# Redesigning a three-helix minibinder against YceD

The target is the large ribosomal RNA subunit accumulation protein YceD from Gammaproteobacteria.

Target sequence: MSDPLPEFIEVDRFAAKGGHLEGGYAVAGLKRLEQMVAEPAGDIRFALNFRRDDEGRSRISGEIQGEVVLTCQRCLRRYRQALAGTVDLTALADERRLTDIPGDSEPLLTDGQPVRLADLVEDEAILALPIVALHPQCSPPEHDRSGGSEESPFAVLKRNR

Starting binder: QDYFDEAREEVLDFARRFRPEDEPDREFAGRLLGLIDDAEARGASRLEAYELLRIARRLFKQNAR

Computed backbone of the complex, before any changes:
Amino acid sequence: MSDPLPEFIEVDRFAAKGGHLEGGYAVAGLKRLEQMVAEPAGDIRFALNFRRDDEGRSRISGEIQGEVVLTCQRCLRRYRQALAGTVDLTALADERRLTDIPGDSEPLLTDGQPVRLADLVEDEAILALPIVALHPQCSPPEHDRSGGSEESPFAVLKRNR
Amino acid sequence: QDYFDEAREEVLDFARRFRPEDEPDREFAGRLLGLIDDAEARGASRLEAYELLRIARRLFKQNAR
């Protein structure tokens, strides 16, 4: 990324010109996301398109991707969790319009103010977090009998001896 | 309209559906409640409060049974 990301976005103006933004933020420094993860490691990458829809609404669409470090709820070890999310937001300056959102979009209340880009991306990353963090191929501590409900043929043979 | 209060209610409603064997869901809810409380203590804007409400509602929608 050769150009710095804007700190604030005038969503309506950006949508009017069909703006596109892409980049990333280190998890270290996204203070709200840091509260939801085990360590401030990893990064969140995004690609967003801004447009006006046929009703004149400002739309933001795109994707976020990244990695965070979570604590596995089964084994309690830390692990890297891949995140992916789809962004579809409709910017609204007026809370009274919350029910006028397209069915495939979610509201972004702006109150006519610029939106901090990092905050928008951070919100979408939080939304992409797994509610139950389990690292891949984690098995619970063994409390089951070996082989489920069946014993080894060798175990039976030894008892008979 | 107090979006912080609404966001807490959504998280607590989700937590009340918690069964004893679902303890990991409760940890996420606790962290999210912490975010809401910290935001209110910082004097965060009504807009940030609405985003927290949206997050809480999405939690419920994604995990409803």
């Amino acid at each position: 990324m050769s150009d710095p990301l804007p700190e604030f976005i005038e969503v309506d103006r950006f949508a009017a010109k069909g703006g596109h933004l892409e980049g990333g933020y280190a998890v270290a420094g996204l203070k709200r996301l840091e509260q939801m993860v085990a360590e401030p490691a990893g990064d969140i990458r995004f690609a967003l398109n801004f447009r006006r829809d046929d009703e004149g609404r400002s739309r933001i669409s795109g994707e976020i991707q990244g990695e965070v470090v979570l604590t596995c709820q089964r084994c309690l070890r830390r692990y890297r969790q891949a995140l992916a999310g789809t962004v579809d937001l409709t910017a609204l300056a007026d809370e009274r319009r919350l029910t006028d959102i397209p069915g495939d979009s979610e509201p972004l209340l702006t109150d006519g103010q610029p939106v901090r880009l990092a905050d928008l991306v951070e919100d979408e990353a939080i939304l992409a977090l797994p509610i139950v963090a389990l690292h891949p191929q984690c098995s619970p501590p063994e409390h089951d009998r070996s082989g489920g409900s069946e014993e080894s043929p060798f175990a039976v043979l030894k008892r008979n001896r | 309209q107090d979006y912080f209060d609404e966001a807490r209610e959504e998280v607590l409603d989700f937590a009340r559906r918690f069964r004893p064997e679902d303890e990991p869901d409760r940890e996420f809810a606790g962290r999210l409640l912490g975010l809401i409380d910290d935001a209110e203590a910082r004097g965060a804007s009504r807009l940030e409060a609405y985003e927290l409400l949206r997050i809480a509602r999405r939690l419920f929608k994604q995990n409803a049974r």

The structures here, and whether each change helped or hurt binding, were computed; none of it has been tested by measurement.

## Charged and polar contacts of helices 2 and 3

The first mutant carried lysine in place of Arg46 and methionine in place of Glu51, both on helix 3 of the binder. It ranked lower than the starting design, which remained the baseline. Arg46 had bridged two target acids, Glu95 and Asp111; Lys46 kept only the bridge to Glu95. Glu51 had sat against the target's Asp123, an acid beside an acid, and Met51 still touched that residue without the charge. Removing the clash of charges was evidently not enough to raise the rank, and the contacts do not show which mutation cost more.

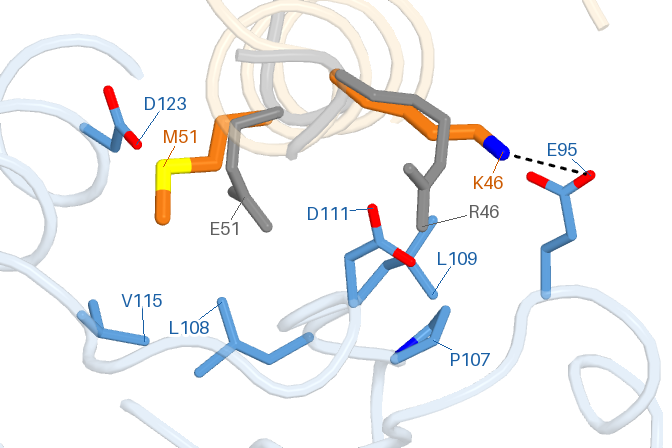
Lysine in place of Arg46 and methionine in place of Glu51, with old side chains in gray, new ones in orange and target residues including Glu95, Asp111 and Asp123 in blue. These views use one predicted model apiece and draw its polar contacts as dashes; the text goes by what most predictions agree on, which may be fewer bonds.

Next came glutamine in place of Glu27 on helix 2, together with glutamine in place of Glu48 on helix 3. The calculation disfavored this pair, and the baseline stood. Glu27 had hydrogen-bonded to the target's Gln73, while Glu48 had formed a salt bridge with the target's Arg32. Gln27 made only slight contact with Gln73, and Gln48 did no more than brush Asp119. A likely reason is that neutral glutamine cannot replace the charge pairing with Arg32, though the two mutations were not separated.

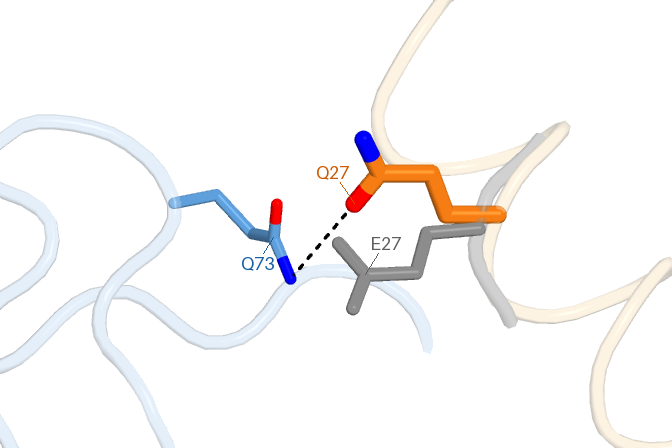
Glutamine in place of Glu27, shown with target residue Gln73.

## From the first helix to the end of the third

Threonine in place of Arg31 on helix 2 was combined with tyrosine in place of Arg58, late in helix 3. This mutant ranked far lower and was dropped. In the baseline, Arg31 hydrogen-bonded to the backbone of the target's Gln35 and lay against Met36, while Arg58 paired with Glu106 and touched Leu127. The model of the mutant did not settle into a reliable bound arrangement, so the new side chains' contacts cannot be read, nor can the blame be divided.

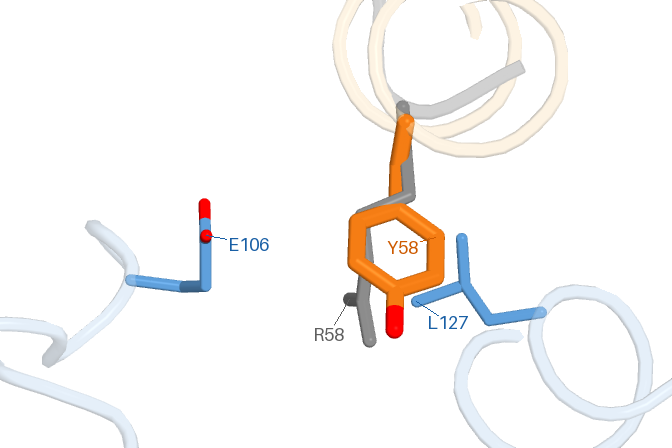
Tyrosine in place of Arg58, shown with target residues Glu106 and Leu127.

Another mutant had isoleucine in place of Tyr3 on helix 1 and tyrosine in place of Glu48 on helix 3. Its predicted rank fell far below the baseline, which was kept. Tyr3 had hydrogen-bonded to the target's Glu95; Ile3 held no lasting contact. Tyr48 exchanged the salt bridge with Arg32 for a hydrogen bond and packing against the same residue. The whole binder also shifted on the target. Isoleucine has no polar group with which to replace tyrosine's hydrogen bond, which may be part of the cost, but the change at 48 came with it.

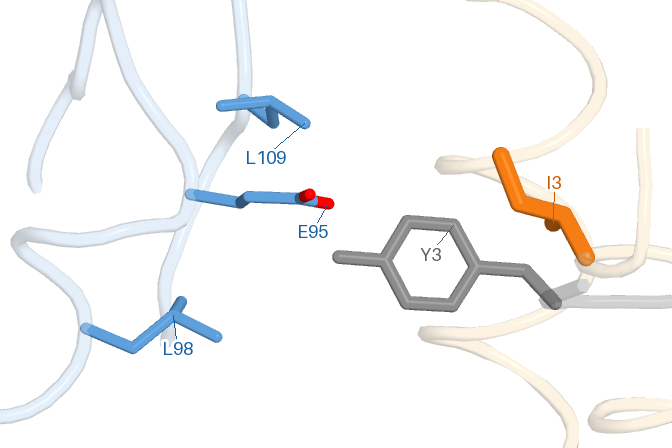
Isoleucine in place of Tyr3, shown with target residues Glu95, Leu98 and Leu109.

Three mutations were then made at once: phenylalanine in place of Leu35 on helix 2, and lysine in place of Arg46 and glutamate in place of Arg58 on helix 3. The result was strongly disfavored, and none was retained. Leu35 had nestled against Arg32, Gln35 and Met36 of the target, and Arg58 had faced Glu106. No dependable bound model emerged. Placing Glu58 near the target's Glu106 would set two negative charges against each other, a plausible contributor that this triple change cannot isolate.

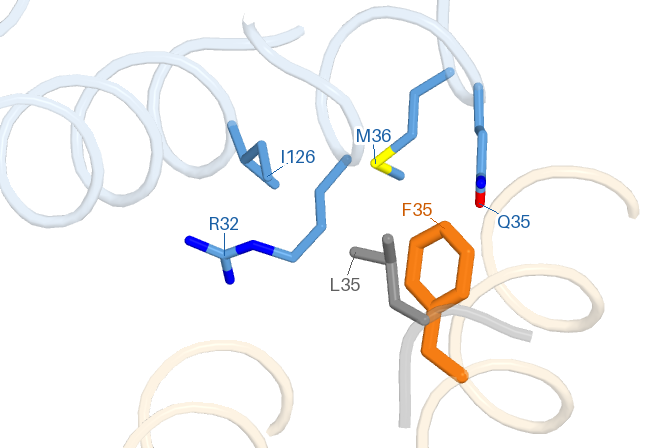
Phenylalanine in place of Leu35, shown with target residues Arg32, Gln35, Met36 and Ile126.

Glutamine in place of Ile55 was tried alone, in the middle of helix 3. The mutant ranked far lower, so isoleucine stayed. Ile55 had packed on the target's Ile126 and Leu127. Gln55 still touched both and even gained hydrogen bonds to Asp123, yet contacts elsewhere were lost, among them those of Tyr3 with Glu95 and Glu27 with Gln73. The probable reason is that a polar side chain suits this greasy spot poorly, and the new hydrogen bonds did not make up for it.

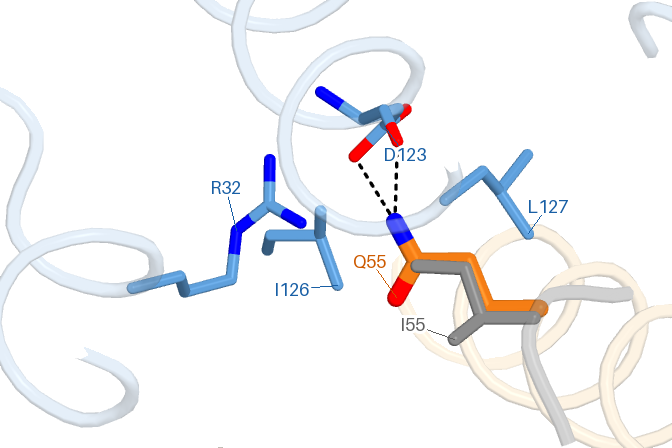
Glutamine in place of Ile55, shown with target residues Arg32, Asp123, Ile126 and Leu127.

## Helix 2 beside Ile131 and Val132

Tyrosine in place of Asp25, near the start of helix 2, was also a single mutation. It was favored by the calculation and became the new baseline. Asp25 had rested on the target's Ile131; Tyr25 covered both Ile131 and Val132. A large aromatic ring probably suits these two apolar loop residues better than a small charged group does. The gain came despite Phe28 losing its contact with Leu129.

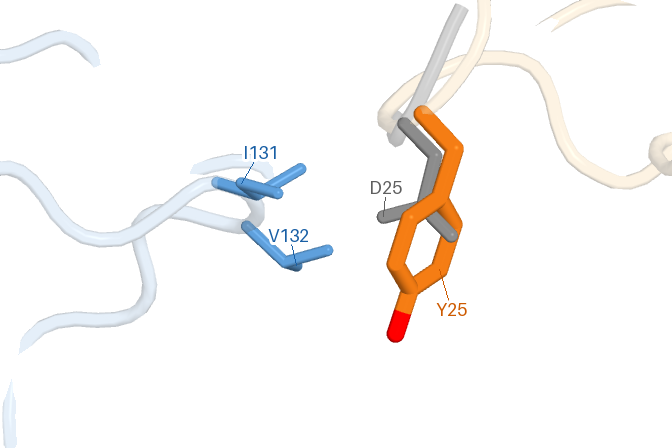
Tyrosine in place of Asp25, shown with target residues Ile131 and Val132.

With Tyr25 in place, the following mutant put leucine there and isoleucine in place of Glu51 on helix 3. It ranked far lower, and the baseline kept Tyr25 and Glu51. Leu25 reached Val132 but no longer Ile131, which fits the loss of a broad aromatic surface. Ile51 still lay against the target's Asp123, now without charge, and Arg54 lost its salt bridge with Glu124. How much each mutation contributed is unknown.

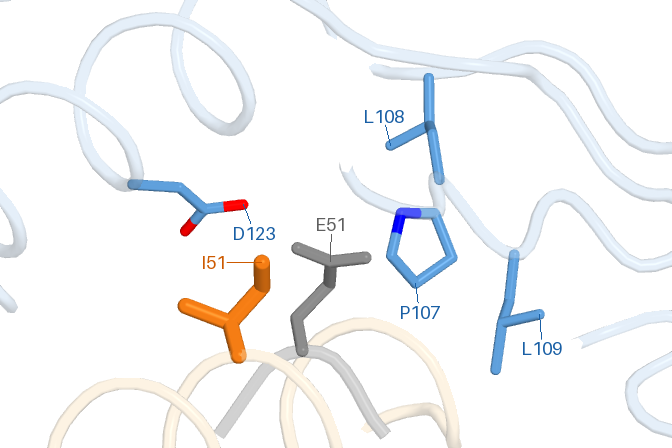
Isoleucine in place of Glu51, shown with target residues Pro107, Leu108, Leu109 and Asp123.

## The first turns of helix 3

Proline in place of Leu47 was paired with arginine in place of Glu51. The mutant ranked higher, and both mutations were carried forward. Pro47 kept the contacts Leu47 had made with the target's Leu109, Thr110 and Asp111. Arg51 reversed the charge: where glutamate had faced Asp123, arginine bridged Asp119 and Asp123 and also packed on Leu108, although it came near the target's Arg32. Opposite charges meeting at 51 offer a sensible explanation, but Pro47 may have helped too.

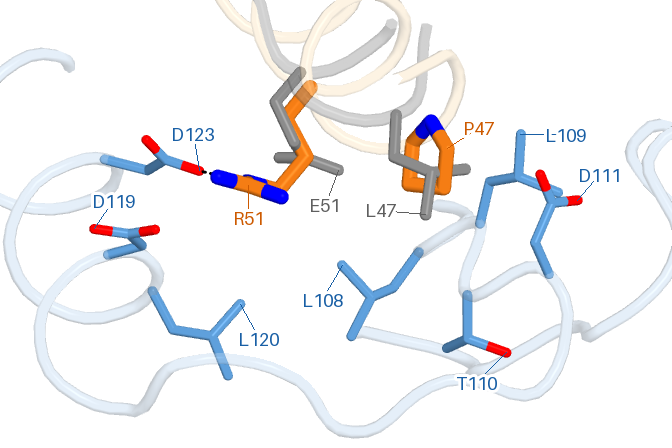
Arginine in place of Glu51 and proline in place of Leu47, shown with target residues including Leu109, Asp111, Asp119 and Asp123.

Phenylalanine in place of Arg46 was tested by itself. It ranked lower than the baseline, and arginine was kept. Arg46 had bridged the target's Glu95 and Asp111, whereas Phe46 packed on Leu109 and Asp111. The ring found an apolar neighbor but could not pair with the acids, which is the likely reason for the drop.

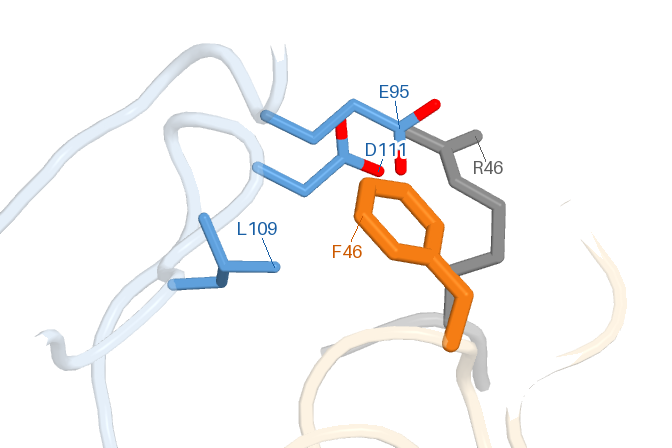
Phenylalanine in place of Arg46, shown with target residues Glu95, Leu109 and Asp111.

## Apolar contacts across the three helices

The next mutant combined alanine in place of Pro24 at the start of helix 2, phenylalanine in place of Tyr50 on helix 3, and leucine in place of Phe60 farther along that helix. The calculation favored the trio, and all three mutations entered the baseline. Ala24 kept Val132 but released Gln73. Phe50 held the same target residues as Tyr50: Leu98, Pro107 and Leu109. Position 60 had no lasting target contact before or after. Losing a hydroxyl in the apolar pocket around 50 may have helped, but nothing here separates it from the other two changes.

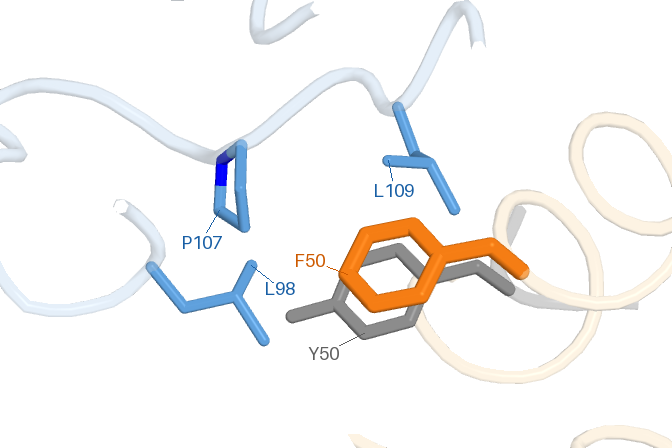
Phenylalanine in place of Tyr50, shown with target residues Leu98, Pro107 and Leu109.

Valine in place of Leu35 on helix 2 was a single mutation. It ranked level with the baseline and was not adopted. Val35 touched the same three target residues as leucine: Arg32, Gln35 and Met36. The two side chains are both apolar and close in size, which fits the even result.

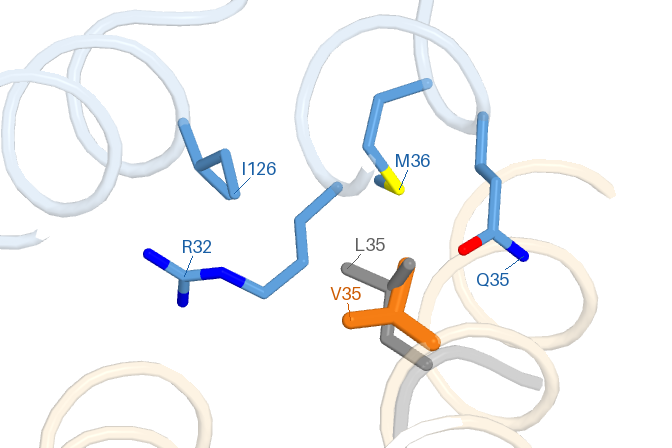
Valine in place of Leu35, shown with target residues Arg32, Gln35, Met36 and Ile126.

Alanine in place of Tyr3 was then joined to lysine in place of Arg51. This mutant ranked far lower, leaving Tyr3 and Arg51 in the baseline. Ala3 lost the hydrogen bond to the target's Glu95 and the packing on Leu109. Lys51 still touched Asp123 but gave up both salt bridges and the contact with Leu108. Alanine is simply too small to do tyrosine's work, a likely part of the cost, though the change at 51 cannot be set aside.

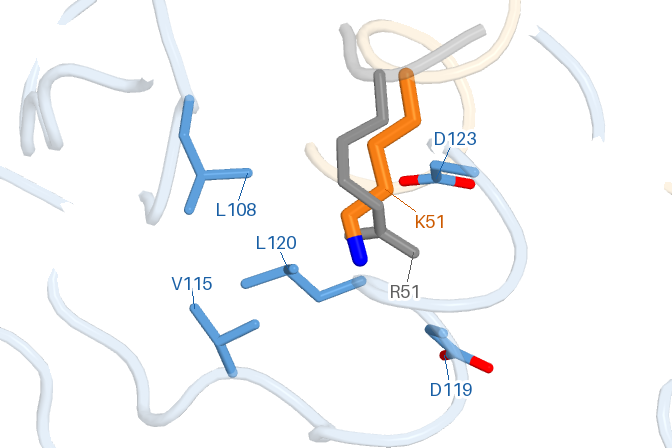
Lysine in place of Arg51, shown with target residues including Leu108, Asp119 and Asp123.

## Basic side chains and the target's acids

Histidine in place of Arg31 on helix 2 accompanied lysine in place of Arg46 on helix 3. The mutant came out about even with the baseline, which was left unchanged. His31 retained the packing on the target's Met36 but lost a hydrogen bond to that residue's backbone. Lys46 kept its bridge to Glu95, packed on Glu95 and Leu109, and let go of Asp111. Keeping a positive charge beside Glu95 may explain why so little changed.

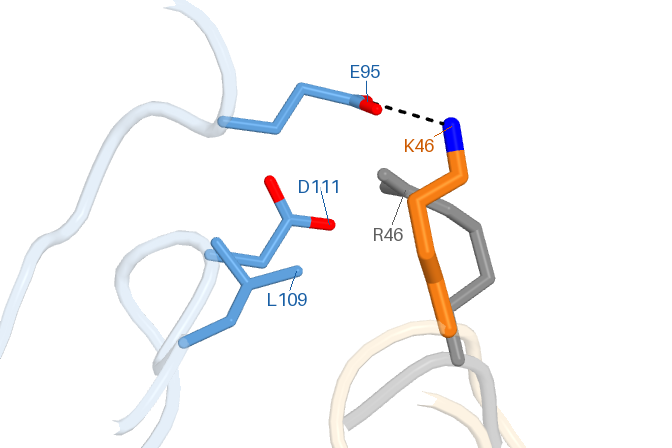
Lysine in place of Arg46, shown with target residues Glu95, Leu109 and Asp111.

Alanine in place of Arg58 was tried alone, late in helix 3. Again the rank was about the same, and arginine stayed. Arg58 had bridged the target's Glu106 and packed on it and Leu127; Ala58 only grazed Leu127. It seems that this salt bridge contributes little to the predicted binding, perhaps because Arg54 also pairs with Glu106.

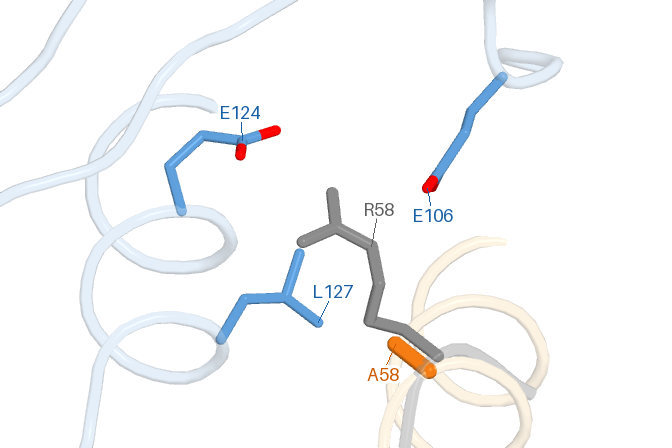
Alanine in place of Arg58, shown with target residues Glu106, Glu124 and Leu127.

Glutamine in place of Arg46 came with serine in place of Asn63, near the end of helix 3. The pair ranked lower and was not kept. Gln46 held no lasting contact with the target, so the bridges to Glu95 and Asp111 both vanished. Asn63 and Ser63 alike had only marginal contact with Ile131. Loss of charge at 46 is the more likely cause, although the mutations were made together.

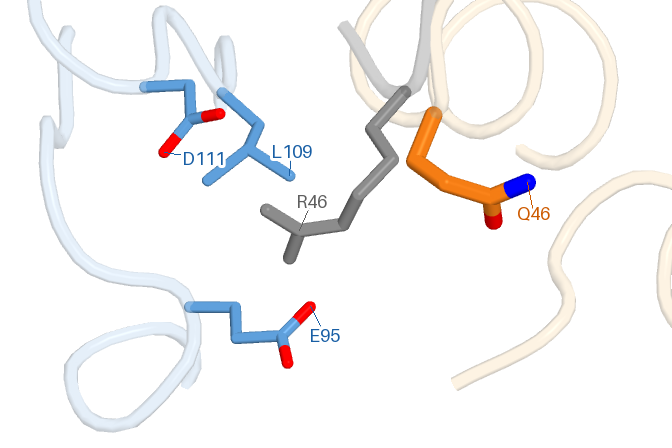
Glutamine in place of Arg46, shown with target residues Glu95, Leu109 and Asp111.

## Helix 2 and the loop before it

Another triple mutant had serine in place of Phe28 and threonine in place of Leu35, both on helix 2, with phenylalanine in place of Pro47 on helix 3. It was strongly disfavored, and the baseline held. Phe28 had packed on the target's Met36, Leu129 and Ile131, and Leu35 on Arg32, Gln35 and Met36. The mutant gave no trustworthy bound model. Trading two sizable apolar side chains for small, hydroxyl-bearing ones may have weakened helix 2's hold, but Phe47 could also be at fault.

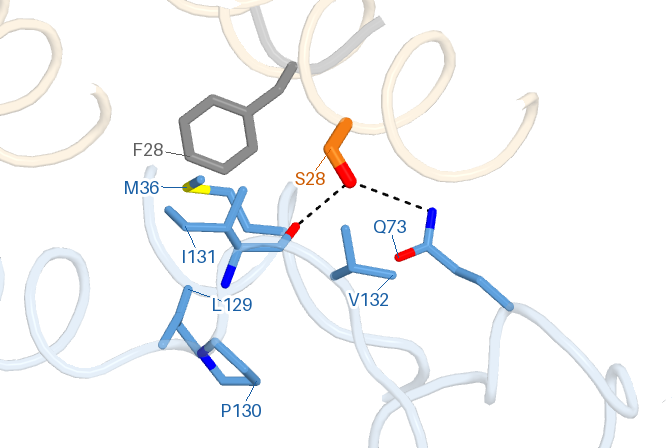
Serine in place of Phe28, shown with target residues including Met36, Leu129, Ile131 and Val132.

Proline in place of Arg31, glutamine in place of Arg54 and lysine in place of Arg58 were then combined. The mutant ranked lower, and all three arginines remained. Pro31 still packed on the target's Met36. Gln54 exchanged salt bridges with Glu106 and Glu124 for a hydrogen bond to the backbone of Pro107, and Lys58 touched Leu127 but no longer paired with Glu106. Less positive charge facing the two glutamates is a reasonable explanation, with the share of each mutation unresolved.

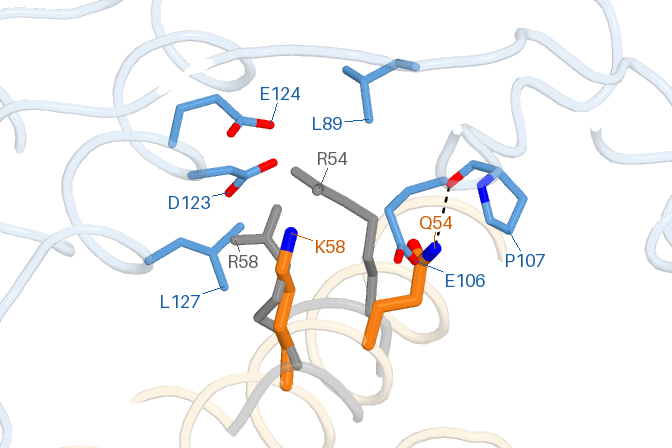
Glutamine in place of Arg54 and lysine in place of Arg58, shown with target residues including Glu106, Pro107, Glu124 and Leu127.

Aspartate in place of Pro20, in the loop before helix 2, was paired with histidine in place of Phe28. This mutant ranked higher than the baseline, and both mutations were adopted. Position 20 had no lasting target contact before or after. His28 kept Ile131 but gave up Met36 and Leu129, while nearby Asp22 gained a contact with the target's Val132. Fewer contacts with a better rank is not something the interface explains.

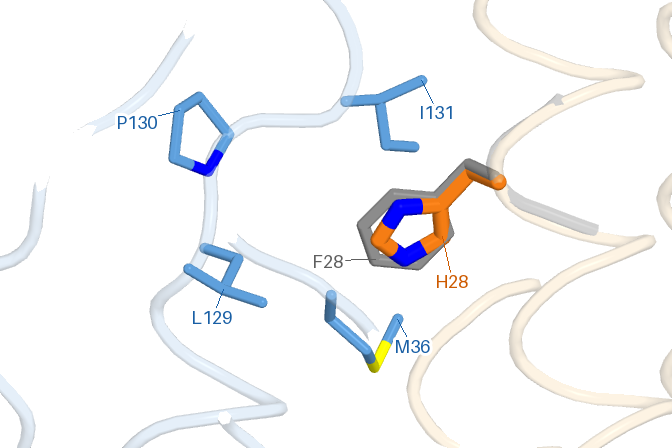
Histidine in place of Phe28, shown with target residues Met36, Leu129, Pro130 and Ile131.

## The final design

That last mutant is the best of the series. It is predicted to rank far above the starting design, and its modelled interface is confident. It carries Asp20, Ala24, Tyr25, His28, Pro47, Phe50, Arg51 and Leu60.

Final binder: QDYFDEAREEVLDFARRFRDEDEAYREHAGRLLGLIDDAEARGASRPEAFRLLRIARRLLKQNAR

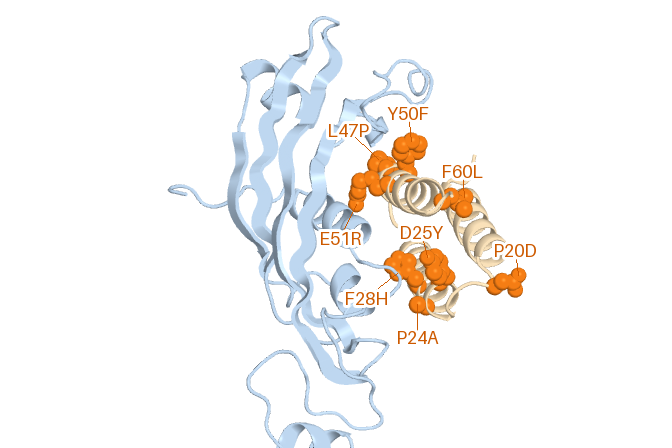
The whole final complex, with the target in pale blue, the binder in pale orange and the side chains that differ from the start as orange spheres.

## What this target wants from a binder

The predictions favor a binder that matches the target's mix of acidic and apolar patches. Position 46 needs a positive charge for Glu95 and Asp111: phenylalanine alone ranked lower, glutamine did so alongside another change, and lysine gave mixed results in combinations. At 51, arginine suits Asp119 and Asp123; glutamate, methionine, isoleucine and lysine all fared less well, though always in pairs. Arg54 appears useful against Glu106 and Glu124, on the evidence of one triple mutant. Arg58 looks dispensable, since alanine ranked level.

Among apolar positions, 55 gives the clearest lesson: keep isoleucine against Ile126 and Leu127, and avoid glutamine. Position 25 favors tyrosine over aspartate beside Ile131 and Val132. Position 35 accepts leucine or valine, while phenylalanine and threonine appeared only in poorly ranked combinations. Phenylalanine at 50 is compatible with Leu98, Pro107 and Leu109, but its own benefit was never isolated.

Tyr3 is worth keeping for Glu95 and Leu109, as both mutants lacking it ranked far lower, each with a second change. Position 28 is less settled: histidine belonged to a favored pair and serine to a strongly disfavored trio. Above all, the predictions caution against counting contacts. Gln55 gained hydrogen bonds and ranked far lower, while the mutant with His28 lost packing and ranked higher.